# A helical minibinder against a bacterial DUF433 protein

A phenylalanine projects from a helix of the target, a bacterial DUF433 domain-containing protein, amid a strip of hydrophobic side chains bordered by arginines and glutamates. An 84-residue minibinder is modelled against this strip. All structures and all effects on binding described here are computed predictions, not measurements.

Target: MDWKKYIHSDPEILMGKPVVKGTRLAVDFLVGLFAAGWTEQQVLDNYPSLTTESLRAVFAYVAECMRDESLFVVPA

Starting binder: SKEKRAKIEEIKDAASNFAEDGMTDEAMEEAIKAIEKIVGDDDPKLVAIVAKYKAKIKKVENDELQPIYHFFMMAFKLIQALRQ

This is the structural model for those sequences.
Amino acid sequence: MDWKKYIHSDPEILMGKPVVKGTRLAVDFLVGLFAAGWTEQQVLDNYPSLTTESLRAVFAYVAECMRDESLFVVPA
Amino acid sequence: SKEKRAKIEEIKDAASNFAEDGMTDEAMEEAIKAIEKIVGDDDPKLVAIVAKYKAKIKKVENDELQPIYHFFMMAFKLIQALRQ
Repeated sequence: MDWKKYIHSDPEILMGKPVVKGTRLAVDFLVGLFAAGWTEQQVLDNYPSLTTESLRAVFAYVAECMRDESLFVVPA
Repeated sequence: SKEKRAKIEEIKDAASNFAEDGMTDEAMEEAIKAIEKIVGDDDPKLVAIVAKYKAKIKKVENDELQPIYHFFMMAFKLIQALRQ
């Protein structure tokens, strides 16, 4: 899955936080909904601009962040 | 800790492969098996993390994304534990 079709950062949107394209819905906010126990259907019902594909892209982006240690900078 | 760093990289690879494989139920099953092999049975803390999140995944019904969330949380917790 190519998350870059669905996720981008714009300095003028939420100070450059990664968001779903065409929205102000940040990746960290959306992951937080799942952490709070929200189902896929609850998310889609409350945020009609999202699709299952855009939410899958959120998690593909999370996988990329895990792989790239520079995004999880830990001082030496 | 070269061994722990290698395990961290292998867990990251499993998570990346899961995402590249489309995050399907079949891809998750394969990724969990890979993580179980990486973790082994020697470290009770890591074994407990895997068991906890496998149980969370198994409990979810009729939802595609909650199991995906739990899988990535498992990976994050394992990496965090290996860094400590």

Every replacement is in the binder. Each mutant is built from, and compared with, the current lead, which at first is the starting design.

## Helix 1 and the loop beyond it

Lys12 to Leu is predicted to reduce target engagement sharply. In helix 1, the lysine rests against the target's Met66, Arg67 and Glu69, forming a salt bridge with the glutamate. Leucine offers only hydrocarbon to this charged border, which may suit it poorly. The mutant cannot be placed reliably on the target, so its contacts are unknown.

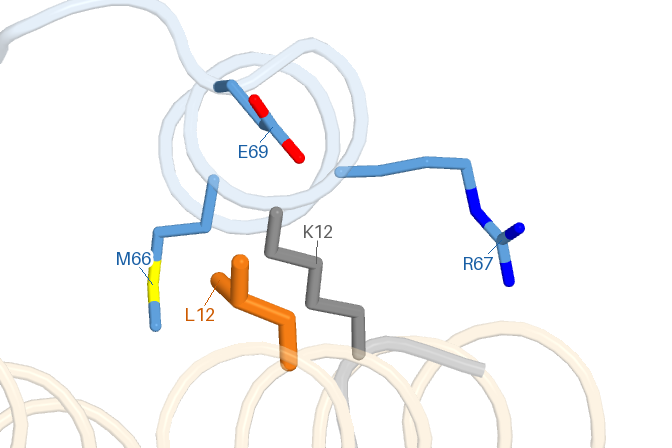
Lys12 to Leu, with the old side chain in gray, the new one in orange, and target Met66, Arg67 and Glu69 in blue. Dashes in these pictures mark polar contacts in a single prediction; a bond that most other predictions lack is treated as absent in the text.

The mutant combining Lys12 to Asp with Met23 to Phe is judged equivalent to the current lead in predicted binding. Aspartate gives up the salt bridge and touches only target Arg67. In the loop, phenylalanine keeps methionine's packing against target Arg56 and Phe59 and adds Ala60, but the backbone hydrogen bond to Arg56 disappears. A gain may offset a loss, yet the lysine's salt bridge is evidently not indispensable. Neither replacement is kept.

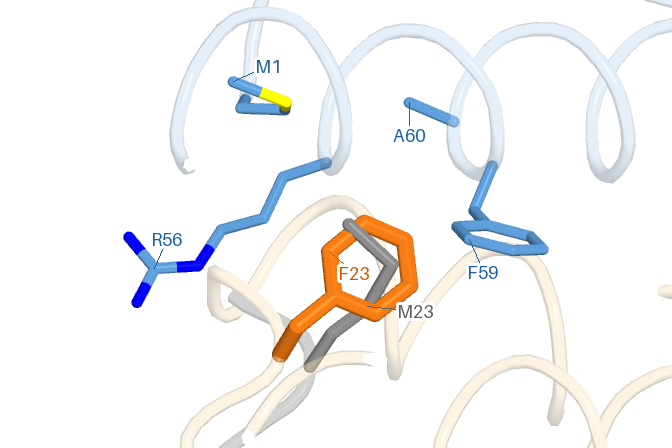
Met23 to Phe beside target Met1, Arg56, Phe59 and Ala60.

## Helix 4 and the hydrophobic strip

Glu64 to Gln, at the start of helix 4, has a neutral influence on predicted binding and is not adopted. The glutamate forms a salt bridge with target Arg56 but also lies near the like charge of target Glu40. Glutamine removes that repulsion and reduces the bridge to a hydrogen bond, so the two effects plausibly cancel.

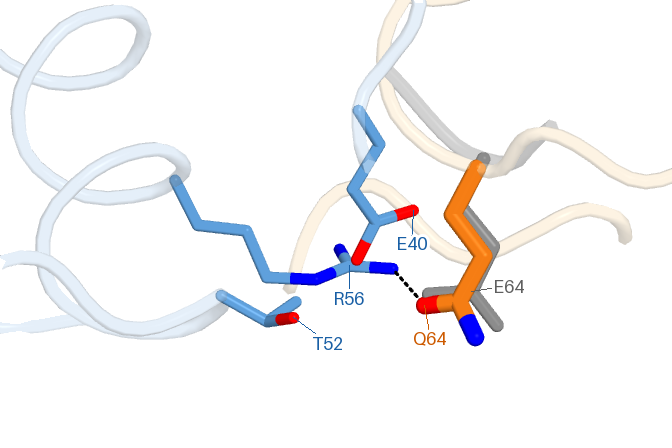
Glu64 to Gln with target Glu40, Thr52 and Arg56.

Ile68 to Phe produces weaker predicted binding. Isoleucine sits against target Phe59, and the larger ring reaches Arg56 as well. Elsewhere, binder Met23 loses its hydrogen bond to Arg56, binder Asp63 its packing on target Glu40, and binder Phe76 its contact with target Val62. The extra bulk may disturb how the whole helix sits.

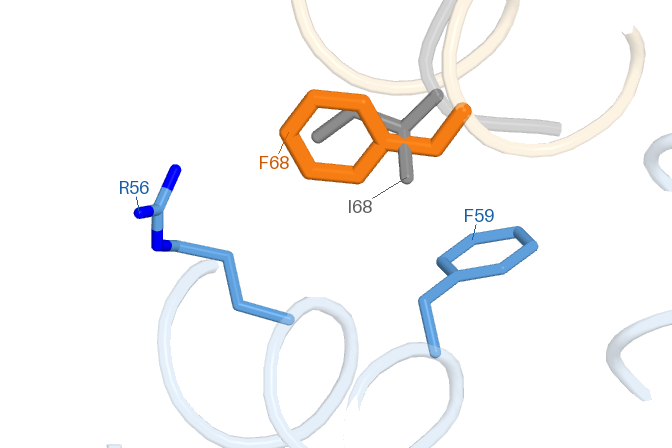
Ile68 to Phe next to target Arg56 and Phe59.

Together, Tyr69 to Lys and Ala75 to Leu strongly disfavor complex formation in the prediction. The tyrosine covers a hydrophobic patch formed by target Val31, Phe34, Ala35 and Phe59. Lysine retains the two phenylalanines and hydrogen-bonds to the backbone of target Trp38, but leaves Val31 and Ala35, while binder Gln66 lets go of Phe34. Leucine meets target Met66 just as alanine does. Exchanging the ring for a charge is the likelier cause, though the pair cannot be separated.

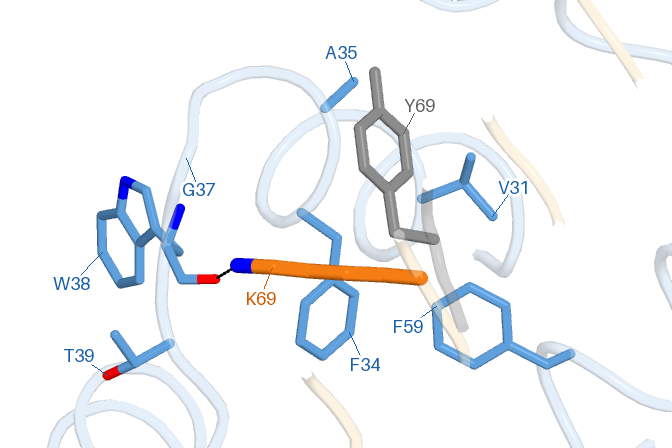
Tyr69 to Lys among target Val31, Phe34, Ala35, Trp38 and Phe59.

Carrying Gly22 to Val and Gln66 to Asn, the modelled complex appears far less stable than that of the current lead. Glutamine hydrogen-bonds to the backbone at target Phe34 and Trp38, whereas the shorter asparagine reaches only Trp38. Valine loses glycine's backbone hydrogen bond to target Arg56, and neighboring binder Met23 slips off target Phe59. Either a shortened reach or a stiffer loop could be responsible.

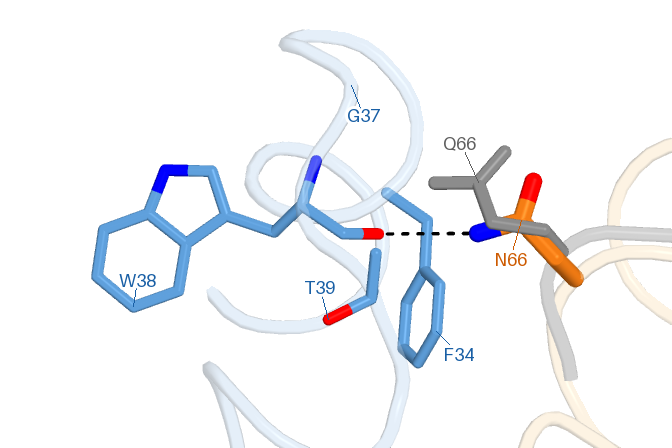
Gln66 to Asn beside target Phe34, Gly37, Trp38 and Thr39.

With Glu20 to Lys and Tyr69 to Asn, predicted engagement is reduced. Reversing the charge in helix 1 removes a salt bridge to target Arg67, and the lysine only grazes target Met1. The small, polar asparagine still touches target Phe34 and Phe59 but misses Val31 and Ala35. Both losses may contribute.

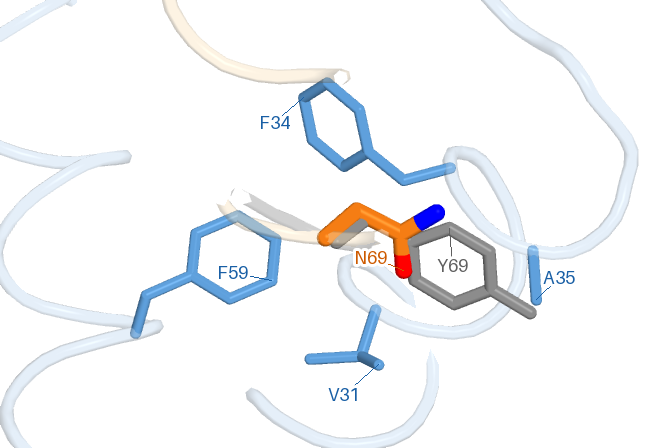
Tyr69 to Asn facing target Val31, Phe34, Ala35 and Phe59.

## Around target Met66

The mutant with Ala19 to Ser and Phe76 to Tyr is judged about equal to the current lead in predicted binding, and is set aside. Alanine only brushes the target, while serine makes a backbone hydrogen bond with target Met1. In helix 4, the phenylalanine lies against target Val62, Met66 and Phe72, but tyrosine hardly reaches Met66. Either that packing matters little or the new bond compensates.

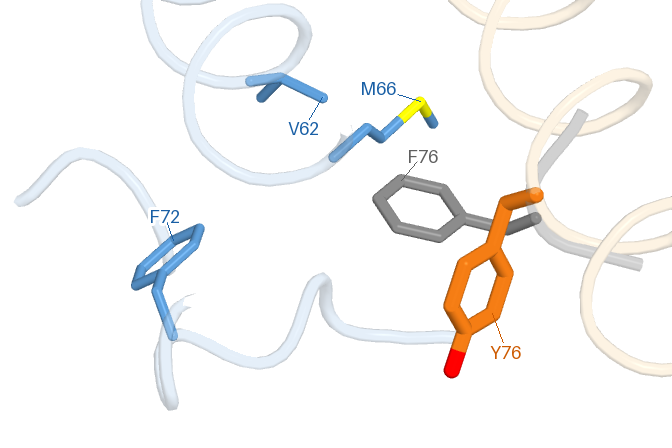
Phe76 to Tyr near target Val62, Met66 and Phe72.

Lys12 to Tyr with Gly22 to Ala is expected to disfavor binding. Tyrosine stays against target Met66 and Arg67 and hydrogen-bonds to the Met66 backbone, but forfeits the salt bridge to target Glu69. Alanine preserves the loop's hydrogen bond to target Arg56. Since aspartate is tolerated at position 12 in an earlier pair, the trouble may be a bulky, uncharged side chain there, although the lost glycine could also matter.

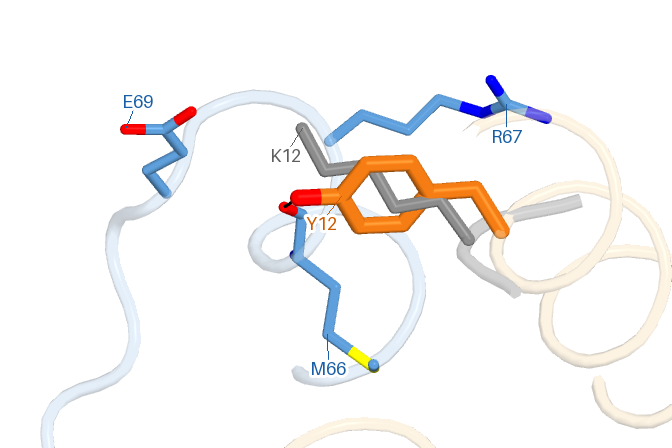
Lys12 to Tyr with target Met66, Arg67 and Glu69.

## Around target Glu40 and Arg56

Leu65 to Met yields tighter predicted binding. Near the start of helix 4, leucine contacts target Phe34, Glu40 and Leu55. Methionine keeps all three and extends to Arg56 and Phe59. Its longer, unbranched side chain probably fills this largely hydrophobic recess more completely, outweighing small losses such as the hydrogen bond from binder Met23 to Arg56. This mutant becomes the current lead.

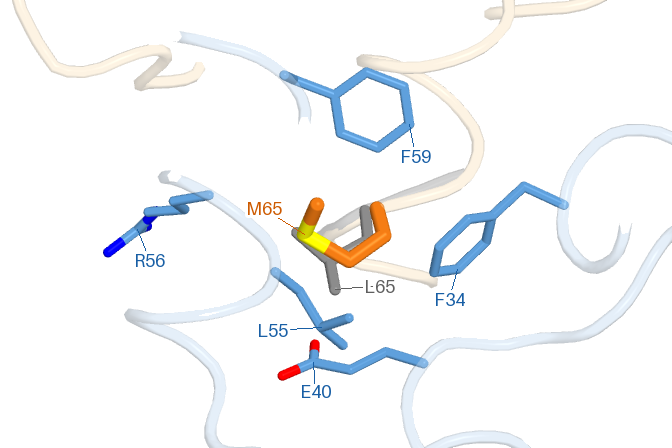
Leu65 to Met among target Phe34, Glu40, Leu55, Arg56 and Phe59.

Relative to that lead, Met23 to Leu with Lys52 to Glu seems to favor complex formation in the model. Leucine touches only target Arg56, where methionine also reaches Phe59 and Ala60. Meanwhile binder Ala19 settles against target Ala60 and gains a backbone hydrogen bond with target Met1. Position 52, in helix 3, makes no lasting target contact as either residue. The contacts do not clearly explain the gain, and neither replacement can claim it alone. Both join Met65 in the current lead.

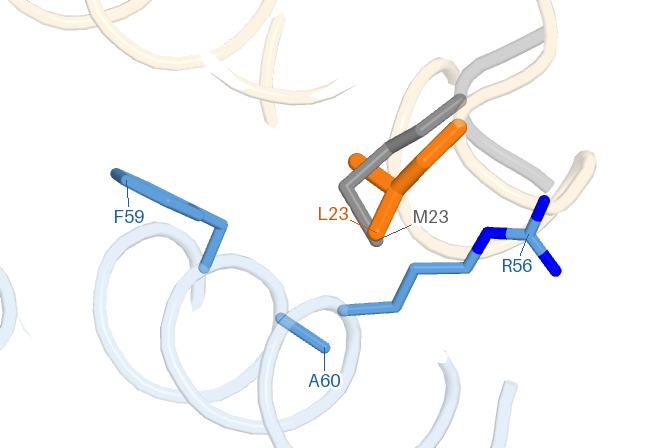
Met23 to Leu beside target Arg56, Phe59 and Ala60.

With Ala15 to Val and Asp63 to Gln, the complex is predicted to be less stable. Valine presses against target Ala63 and Met66, which alanine only skims, but binder Asp13 and Ser16 lose their salt bridge and hydrogen bond to target Arg67. In the loop before helix 4, glutamine keeps contact with target Thr39 and relieves the repulsion from Glu40, yet loses the hydrogen bond to that residue's backbone. The lost polar bonds may outweigh the added packing.

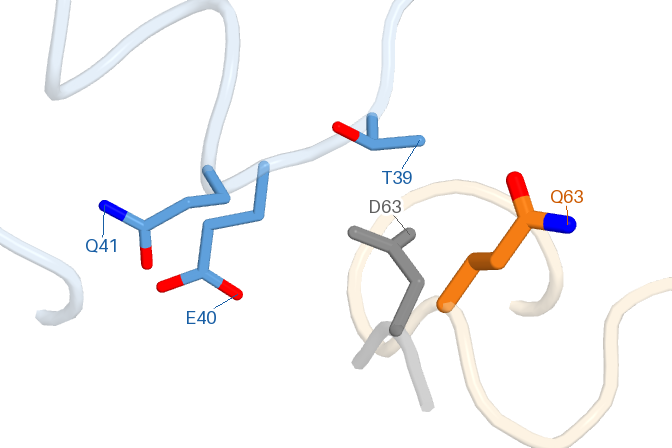
Asp63 to Gln near target Thr39, Glu40 and Gln41.

## The face of helix 4 and its flanks

The predicted effect of Ser16 to Thr with Phe76 to Pro is reduced engagement. Threonine leans on target Arg67 without serine's hydrogen bond. Proline keeps target Met66 and trades Val62 for target Phe72. Lacking a backbone NH, proline may also distort helix 4, but the two replacements share the result.

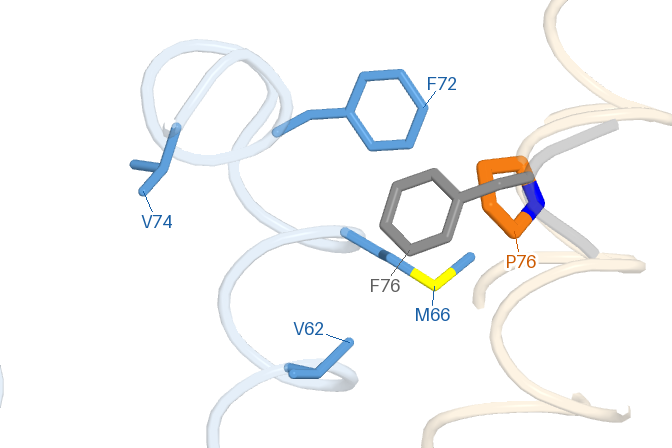
Phe76 to Pro with target Val62, Met66, Phe72 and Val74.

The mutant bearing Phe72 to His and Phe76 to Tyr is judged far worse in predicted binding. Binder Phe72 lies across target Phe59, Val62, Ala63 and Met66, and binder Phe76 adjoins it on Val62 and Met66. No dependable arrangement of the mutant complex emerges. Because Tyr76 is tolerated in an earlier pair, suspicion falls on placing polar histidine in the middle of the hydrophobic strip.

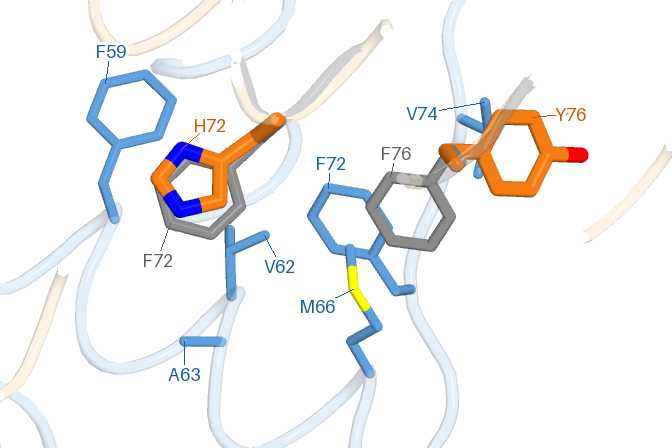
Phe72 to His and Phe76 to Tyr, laid onto the earlier design's pose, with target Phe59, Val62, Ala63 and Met66.

Tyr69 to Gln with Phe76 to His strongly disfavors binding in the prediction. Glutamine touches target Phe34, Ala35 and Phe59 but not Val31, while histidine leaves target Val62 and scarcely meets Met66. Every mutant lacking Tyr69 fares worse and misses Val31, which suggests that this patch needs a broad ring, though each carries a second replacement.

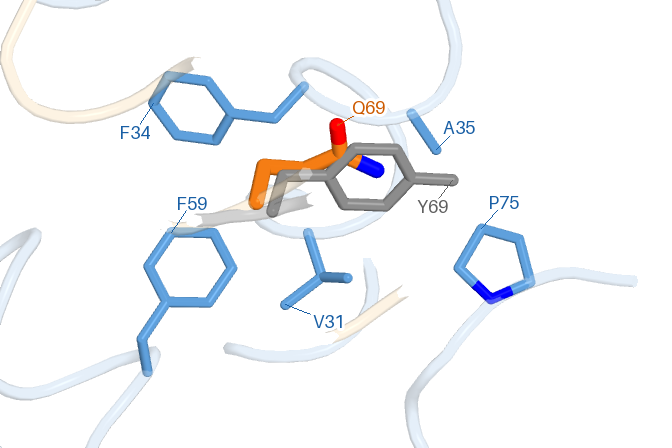
Tyr69 to Gln facing target Val31, Phe34, Ala35 and Phe59.

Lys12 to Tyr, now with Ala19 to Leu, gives much weaker predicted binding. In the current lead, the lysine contacts target Met66 and pairs with Glu69, and the alanine fits against target Ala60 with its backbone bonded to Met1. The mutant has no trustworthy modelled position. Leucine may be too large for alanine's place, compounding any cost of the tyrosine.

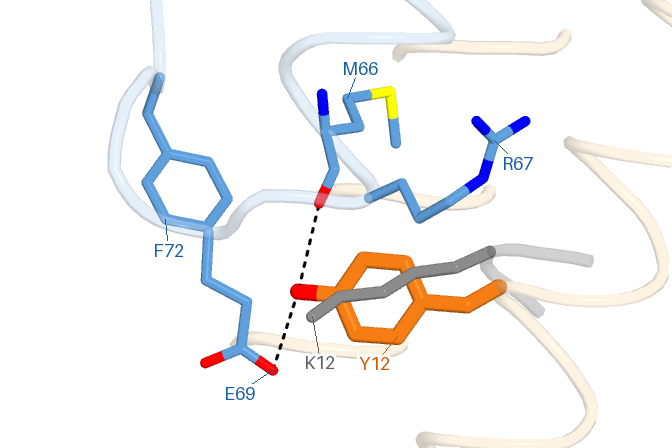
Lys12 to Tyr beside target Met66, Arg67, Glu69 and Phe72.

Glu64 to Ser seems to leave predicted complex formation unaffected, and the lead keeps its glutamate. Serine gives up the salt bridge to target Arg56 but turns repulsion from target Glu40 into a hydrogen bond. As with glutamine, gain and loss apparently balance.

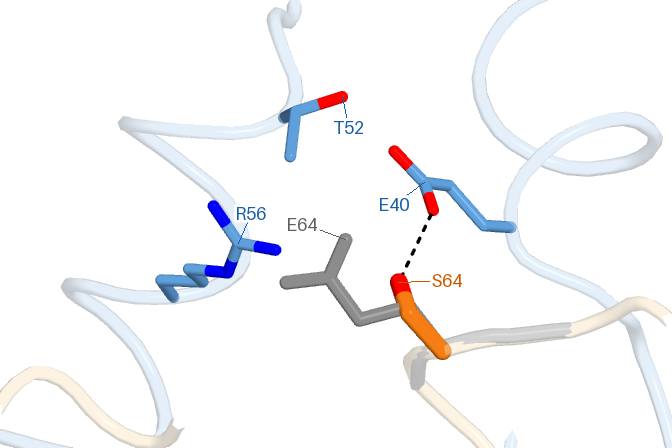
Glu64 to Ser with target Glu40, Thr52 and Arg56.

Carrying Phe76 to Leu, the modelled complex appears as stable as that of the current lead, which stays unchanged. Leucine keeps target Met66 and loses Val62, suggesting that this end of the strip does not require an aromatic ring.

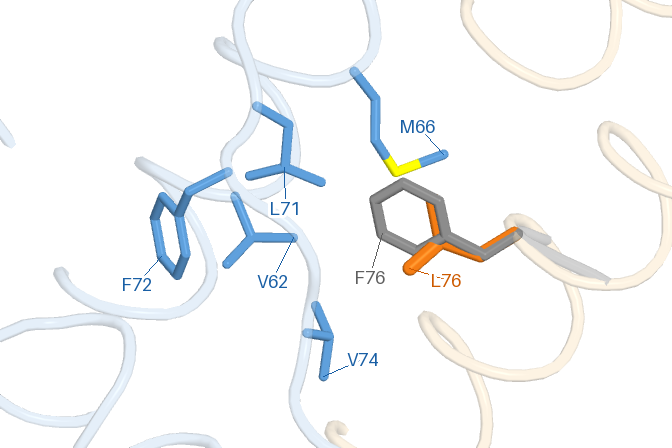
Phe76 to Leu near target Val62, Met66, Leu71, Phe72 and Val74.

## The interface as a whole

The best design carries Leu65 to Met, Met23 to Leu and Lys52 to Glu. It is predicted to bind far better than the starting design, and its interface is modelled with confidence.

Best design: SKEKRAKIEEIKDAASNFAEDGLTDEAMEEAIKAIEKIVGDDDPKLVAIVAEYKAKIKKVENDEMQPIYHFFMMAFKLIQALRQ

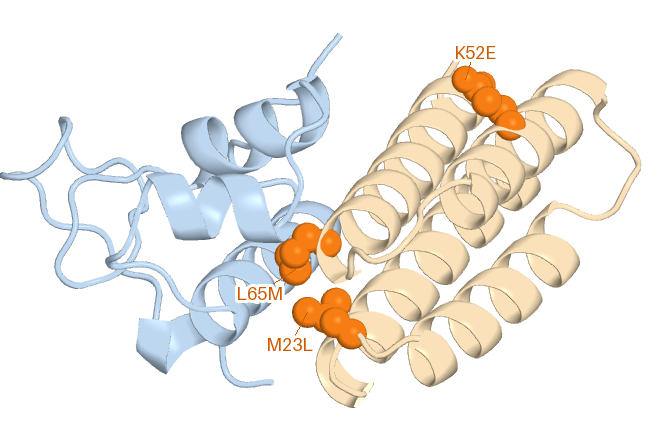
The whole final complex, with the target pale blue, the binder pale orange, and side chains that differ from the start as orange spheres.

The predictions favor a hydrophobic face on helix 4 built around target Phe59. Binder position 65 does best with a long, flexible methionine, the only gain traced to a single replacement, and position 68 prefers isoleucine to a bulkier ring. Paired replacements suggest keeping aromatic Tyr69 and Phe72, along with Gln66, which is long enough to bond to the target backbone at two points.

At the borders, the predictions lean toward a charged residue at binder position 12, small residues at 15 and 19, glycine at 22, and preserving the polar bonds of Ser16 and Asp63. Leu23 and Glu52 are supported only together. Position 64 accepts several polar side chains, and position 76 accepts leucine. The choices to avoid are leucine at 12, phenylalanine at 68 and, less certainly, tyrosine at 12, proline within helix 4, and polar or charged replacements for the rings at 69 and 72.